Changing a minibinder against a PadR-family protein

The target is a bacterial transcription regulator PadR N-terminal domain-containing protein.

Target sequence: MNIEDWKSQIKRGSLEFGILLMISKRSYYGYEIISELNKWQILAAKESTIYPLLRRLLKEGFLSSYWQETTEGLPPRKYYSITDTGKTYLAAMSVEWENLLAAIEGLRDG

Starting binder sequence: GADSPRGLELQAQIASLRAQMKVKLGEFYAKAGEIQADGSLSNDEKEDEHNIAQTRTYKDAEPETKELEAAKAELAALQ

This is the structural model for those sequences.
């Protein structure tokens, strides 16, 4: 296993968390989500990875969506917002993320 | 004014950019039609492919969108 495989495993385990963190701050449409994630190499992901994940988060009730018309002939934008259920889940994810970090530091120090 | 030489240049630029964006929108709807007609895709997969196509359209049109907004703003300032 090379370092790129390890980075991919990290992304697979953290991408949902990163998406919920981002959308918890405001609504985003799909292109913005992908563009924002691509600013961070470890979280960068293609449309073909991101859209199935967004669809799953919608079906689980962690996100909701709405359409916004555009004025200059572009397709309507689908915006994603976090739900109250999503906020509760994000808080739980944050606690477990801290537990993971503490465990890693314990192993390093210990 | 909007009828000044600069105003007329901006109106022509805006018209040209709108025509370019209309072509890109037509390409998006052609792709969306292909996705909807694809019997090998589940409804979930069709939704994902539609969103992917939309995102690619936004990416492809981003330079023209920015240029159009700038031209509209300059033209408005002349009026």
């Amino acid at each position: 296993m090379n370092i790129e495989d390890w980075k991919s495993q990290i992304k697979r385990g953290s991408l949902e968390f990163g998406i919920l963190l981002m959308i918890s701050k405001r609504s985003y449409y799909g292109y913005e989500i992908i563009s924002e994630l691509n600013k961070w190499q470890i979280l960068a992901a293609k449309e073909s990875t991101i859209y199935p994940l967004l669809r799953r988060l919608l079906k689980e009730g962690f996100l909701s969506s709405y359409w916004q018309e555009t004025t200059e002939g572009l397709p309507p934008r689908k915006y994603y917002s976090i739900t109250d259920t999503g906020k509760t889940y994000l808080a739980a994810m944050s606690v477990e993320w801290e537990n993971l970090l503490a465990a890693i530091e314990g192993l390093r120090d210990g | 004014g909007a009828d000044s030489p600069r105003g007329l240049e901006l109106q022509a630029q805006i018209a040209s950019l709108r025509a370019q964006m209309k072509v890109k929108l037509g390409e998006f709807y052609a792709k969306a039609g292909e996705i909807q007609a694809d019997g090998s895709l589940s409804n979930d997969e069709k939704e994902d492919e539609h969103n992917i196509a939309q995102t690619r359209t936004y990416k492809d049109a981003e330079p023209e969108t920015k240029e159009l907004e700038a031209a509209k703003a300059e033209l408005a300032a002349l009026q």

All structures and binding effects described here are computed, not measured.

The first candidate is Q54H+T55S, and the modelled interface improves over the start. In the binder's second helix, H54 keeps glutamine's packing against target P75 and its hydrogen bond to the backbone of target P76. The smaller S55 still hydrogen-bonds to target Y51 but lets go of target Y31 and E47. Binder Y58 gains a hydrogen bond to target R77, which may contribute. This becomes the working design.

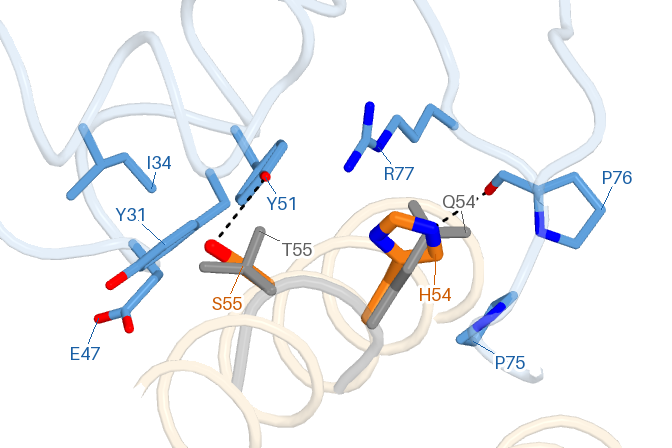
Q54H+T55S near target Y51, P75 and P76, with old side chains gray, new ones orange and target residues blue. Dashes in these pictures mark polar contacts in a single prediction; the discussion ignores those that don't recur across predictions.

With I52L+K59L, the modelled interface deteriorates sharply against the working design. L52 reaches target E47 but no longer S48, while L59 rests against target Y31 as lysine did. Binder Y58 loses its packing with target Y29 and Y31, suggesting a disturbed fit beyond the changed positions.

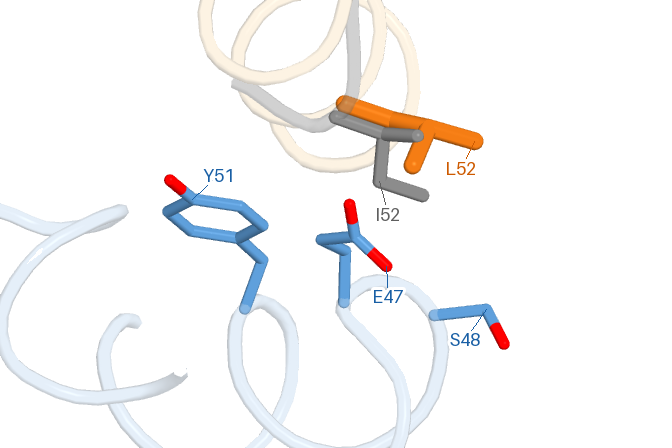
I52L beside target E47, S48 and Y51.

N51D+A61L leaves the modelled interface about level, and the working design stays. D51 adds a salt bridge to target K78, and L61, like alanine, only grazes target L74. Losses elsewhere, including the hydrogen bond from binder Y58 to target R77, may offset the new charge pair.

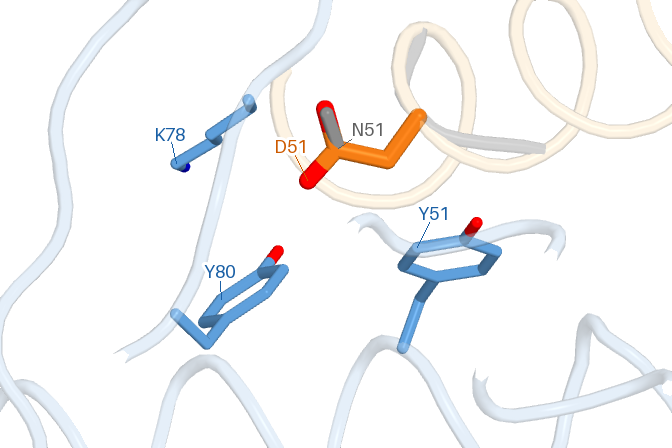
N51D with target Y51, K78 and Y80.

Next comes M21K+N51Y, and the modelled interface deteriorates. K21, in the first helix, adds a hydrogen bond to the backbone of target E72, and the new tyrosine extends to target W67 and K78. Binder Y58 again loses its hydrogen bond to target R77, but the contacts do not clearly explain the decline.

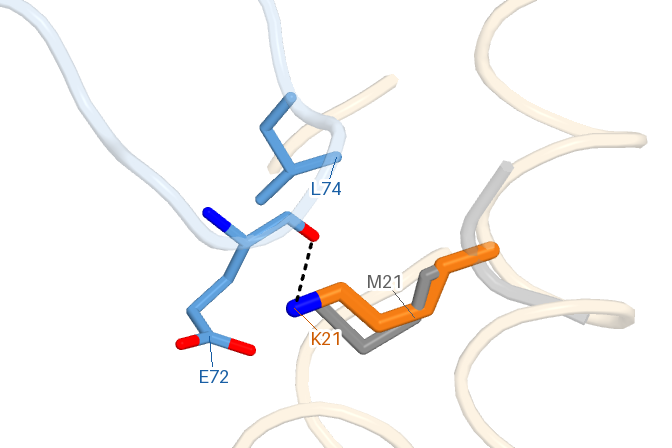
M21K next to target E72 and L74.

D48W+E62W makes the modelled interface deteriorate severely. D48 had formed a salt bridge with target R55, and E62 a hydrogen bond with target Y31. Bulky rings may suit these polar sites poorly, but the binder cannot be placed reliably, so its new contacts are unknown.

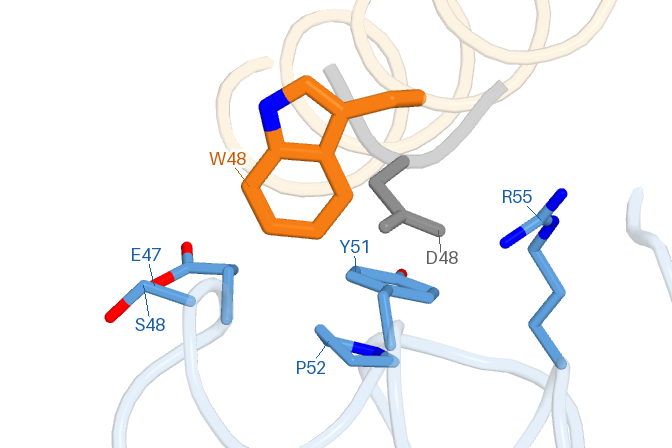
D48W with target Y51, P52 and R55.

With M21R+A61V+K72Q, the modelled interface improves. R21 keeps methionine's contact with target L74 and forms a salt bridge to target E72, while Q72 gives up lysine's bridge to that residue. V61 remains marginal. Binder Y29 now meets target P75 and hydrogen-bonds to the backbone of target G73. The first helix may hold this loop better, though no single change can be credited. All three enter the working design.

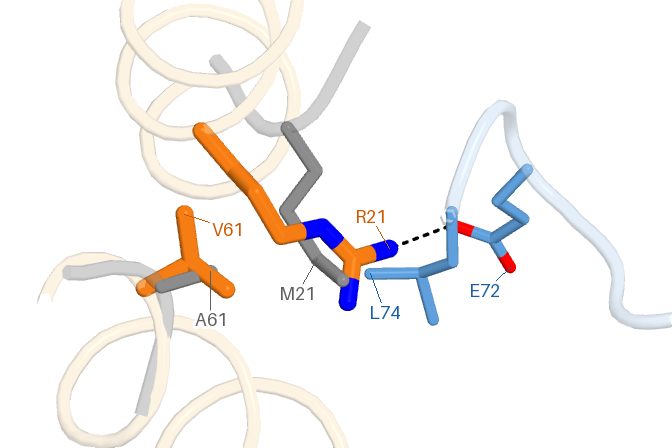
M21R+A61V around target E72 and L74.

For R21P+Y29F+N51S, the modelled interface deteriorates. Proline, which tends to disrupt helices, removes the salt bridge to target E72, and binder R18 loses its own as well. F29 lacks tyrosine's hydroxyl and no longer holds target G73 or P75. S51 still touches target Y51, so the loosened loop is the likelier cause.

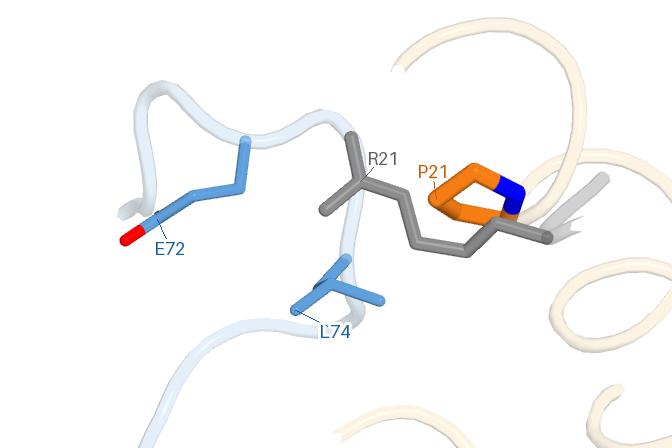
R21P facing target E72 and L74.

The candidate R21N+D48V+N51W also sees the modelled interface deteriorate. W51 spreads across target G30, I34, Y51 and their neighbours, and hydrogen-bonds to target Y80. However, N21 and V48 surrender the salt bridges to target E72 and R55, and binder Y29 leaves the loop. The added packing apparently cannot make up for these losses.

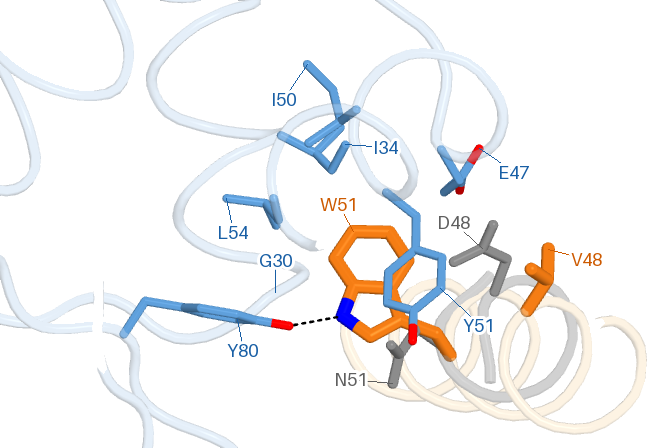
D48V+N51W among target G30, I34, Y51 and Y80.

Under H54Q+S55T, which restores both starting residues, the modelled interface deteriorates. Q54 makes the same contacts as histidine, T55 additionally touches target I34 and E47, and binder Y29 slips off target P75. The contacts offer no clear reason, but the preference for the histidine and serine pair matches the first candidate.

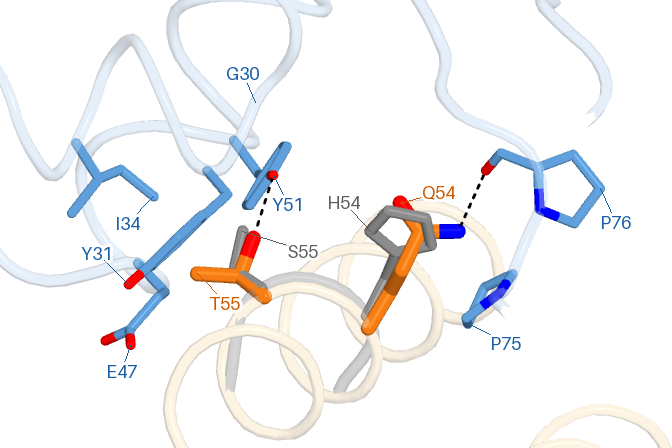
H54Q+S55T near target Y31, I34, Y51 and P75.

Y29E+D48W follows, and the modelled interface deteriorates greatly. The changes remove the tyrosine that held target G73 and P75 and the aspartate paired with target R55. No dependable arrangement of the complex emerges. Both candidates carrying D48W end this way, which casts suspicion on it without isolating it.

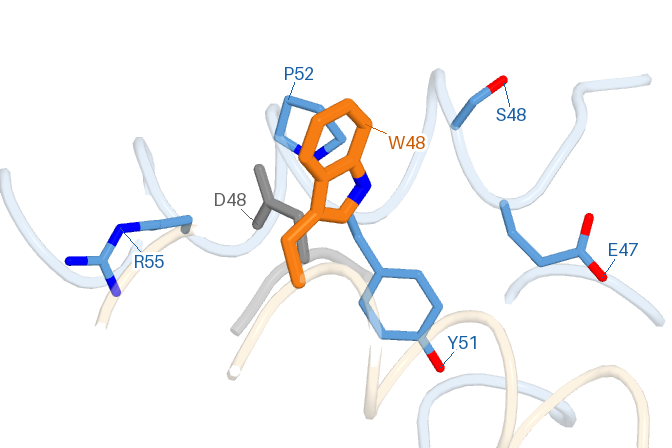
D48W alongside target S48, Y51, P52 and R55.

With E47W+D48F+H54L, the modelled interface deteriorates steeply. Both new rings lie against target Y51 and R55, but the acids' salt bridges to target K78 and R55 disappear. L54 still touches target P75, yet its side chain cannot hydrogen-bond to the P76 backbone. Hydrophobic contact seems a poor substitute for these polar links.

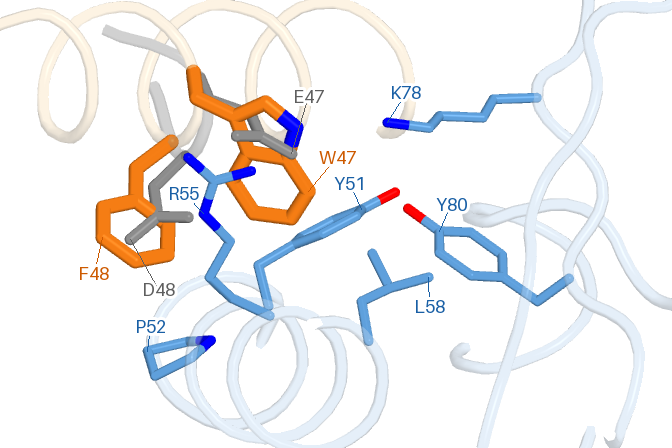
E47W+D48F by target Y51, P52, R55 and K78.

E49Q+N51G is next, and the modelled interface improves. Position 49 has no stable contact before or after. G51 replaces asparagine's packing against target Y51 with a hydrogen bond from its own backbone. Binder D48 now reaches target Y51, H54 reaches target Y29, and S55 hydrogen-bonds to the backbone of target Y31. Removing a side chain may let the helix settle closer, though E49Q could also matter. The working design takes both changes.

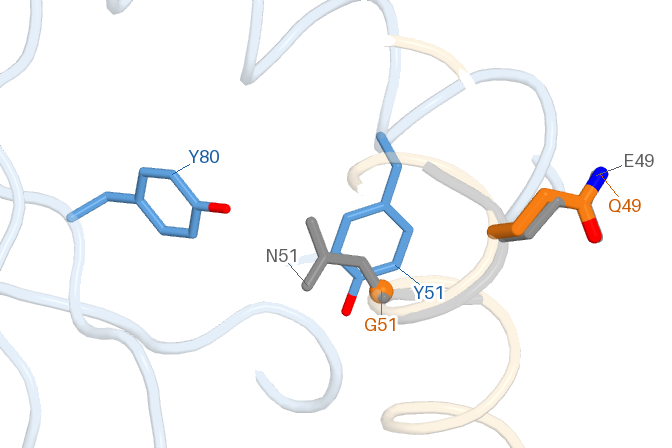
E49Q+N51G with target Y51 and Y80.

Given L25F+D48T, the modelled interface deteriorates. F25 adds target P75 to leucine's contacts, but binder H54 loses that proline and binder Y29 loses its hydrogen bond to target G73. Neutral T48 drops the salt bridge to target R55, and a new one from binder E47 seems insufficient compensation.

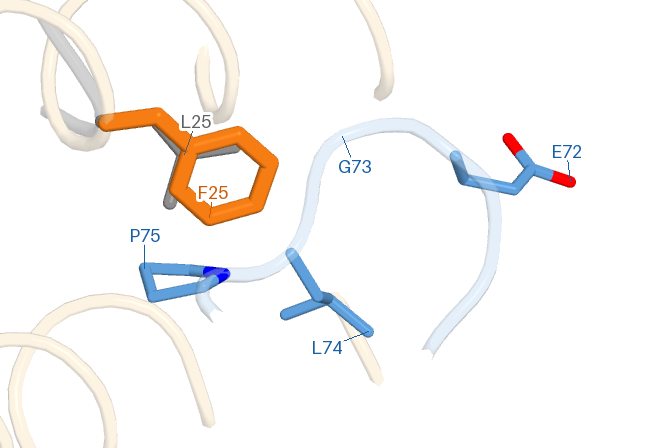
L25F beside target G73, L74 and P75.

R21Y+Y58T causes the modelled interface to deteriorate heavily. Y58 had nestled among target Y29, Y31, L74, P75 and R77, hydrogen-bonding to R77 and the P75 backbone. The short threonine reaches only target Y31. Y21 still contacts target E72 but cannot form a salt bridge, so both changes plausibly cost something.

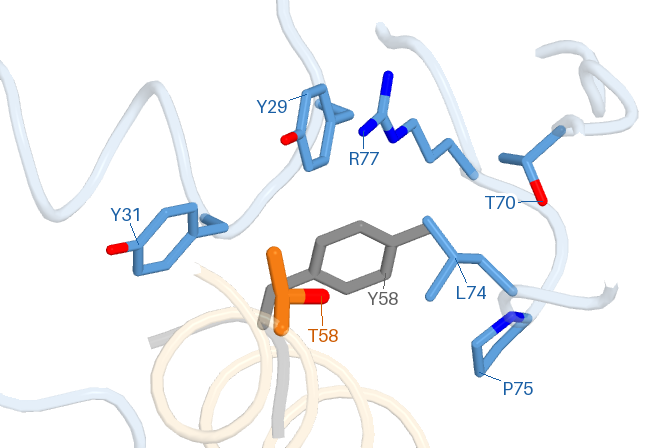
Y58T amid target Y29, Y31, L74, P75 and R77.

With D44P+Y58F, the modelled interface deteriorates drastically. Proline removes the charge that paired with target R55 and K59 and may distort the second helix, while phenylalanine keeps the ring at 58 without its hydrogen-bonding hydroxyl. The binder's placement is too uncertain to say which matters more.

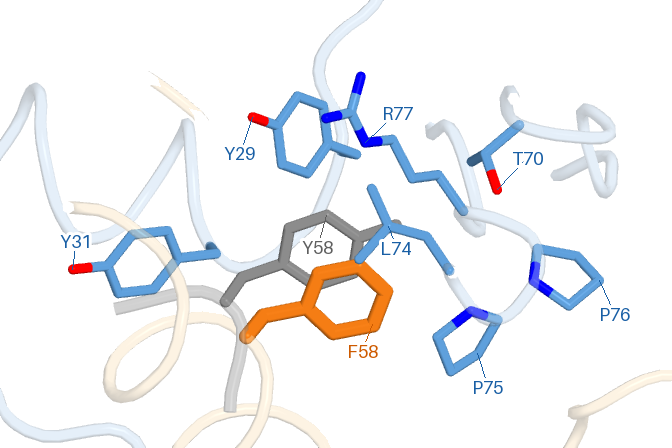
Y58F with target Y29, Y31, P75 and R77.

For H54K+Y58V, the modelled interface deteriorates by a wide margin. K54 preserves the contacts with target P75 and P76 but loses target Y29. V58 retains only target Y31 and neither of tyrosine's hydrogen bonds. Every candidate replacing Y58 fares far worse, which suggests an anchor, although each carries a second change.

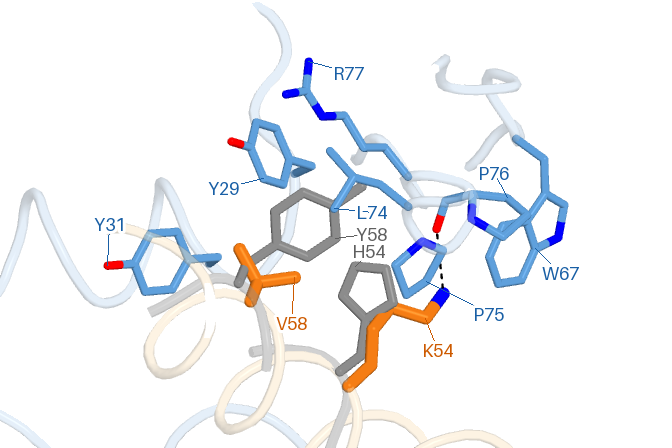
H54K+Y58V near target Y29, Y31, P75, P76 and R77.

The best design overall is M21R+E49Q+N51G+Q54H+T55S+A61V+K72Q. Its interface is modelled with confidence and improves greatly on the start.

Final binder sequence: GADSPRGLELQAQIASLRAQRKVKLGEFYAKAGEIQADGSLSNDEKEDQHGIAHSRTYKDVEPETKELEAAQAELAALQ

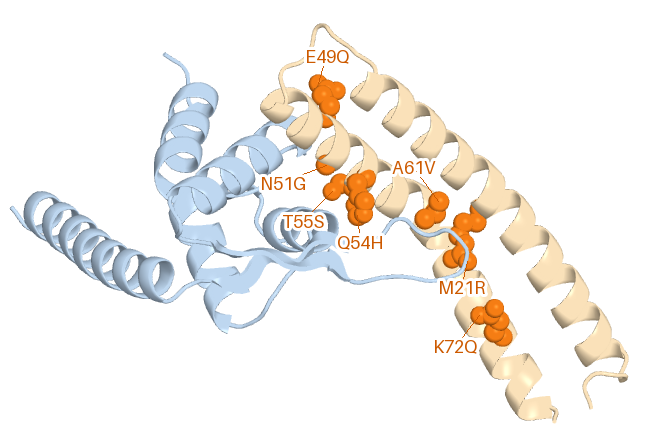
The whole final complex, with the target pale blue, the binder pale orange and side chains that differ from the start as orange spheres.

The predictions favor a binder that holds the target's E72 to P76 loop with both helices. From the second helix, they favor tyrosine at 58, offering both a ring and a hydroxyl, and histidine at 54 paired with serine at 55, which hydrogen-bond to target P76 and Y51 respectively. From the first helix, the favored design offers arginines at 18 and 21 to target E72, with L25, F28 and Y29 lining the loop.

Along the target's helical surface, the predictions favor acids at binder positions 44, 47 and 48, facing the basic patch of target R55, K59 and K78. They also favor glycine at 51, seen only together with glutamine at 49. Since changes always come in groups, the things to avoid are inferences: replacing Y58, trading D48 for a neutral or bulky residue, putting proline at helical contact positions, and giving up salt bridges for extra aromatic packing.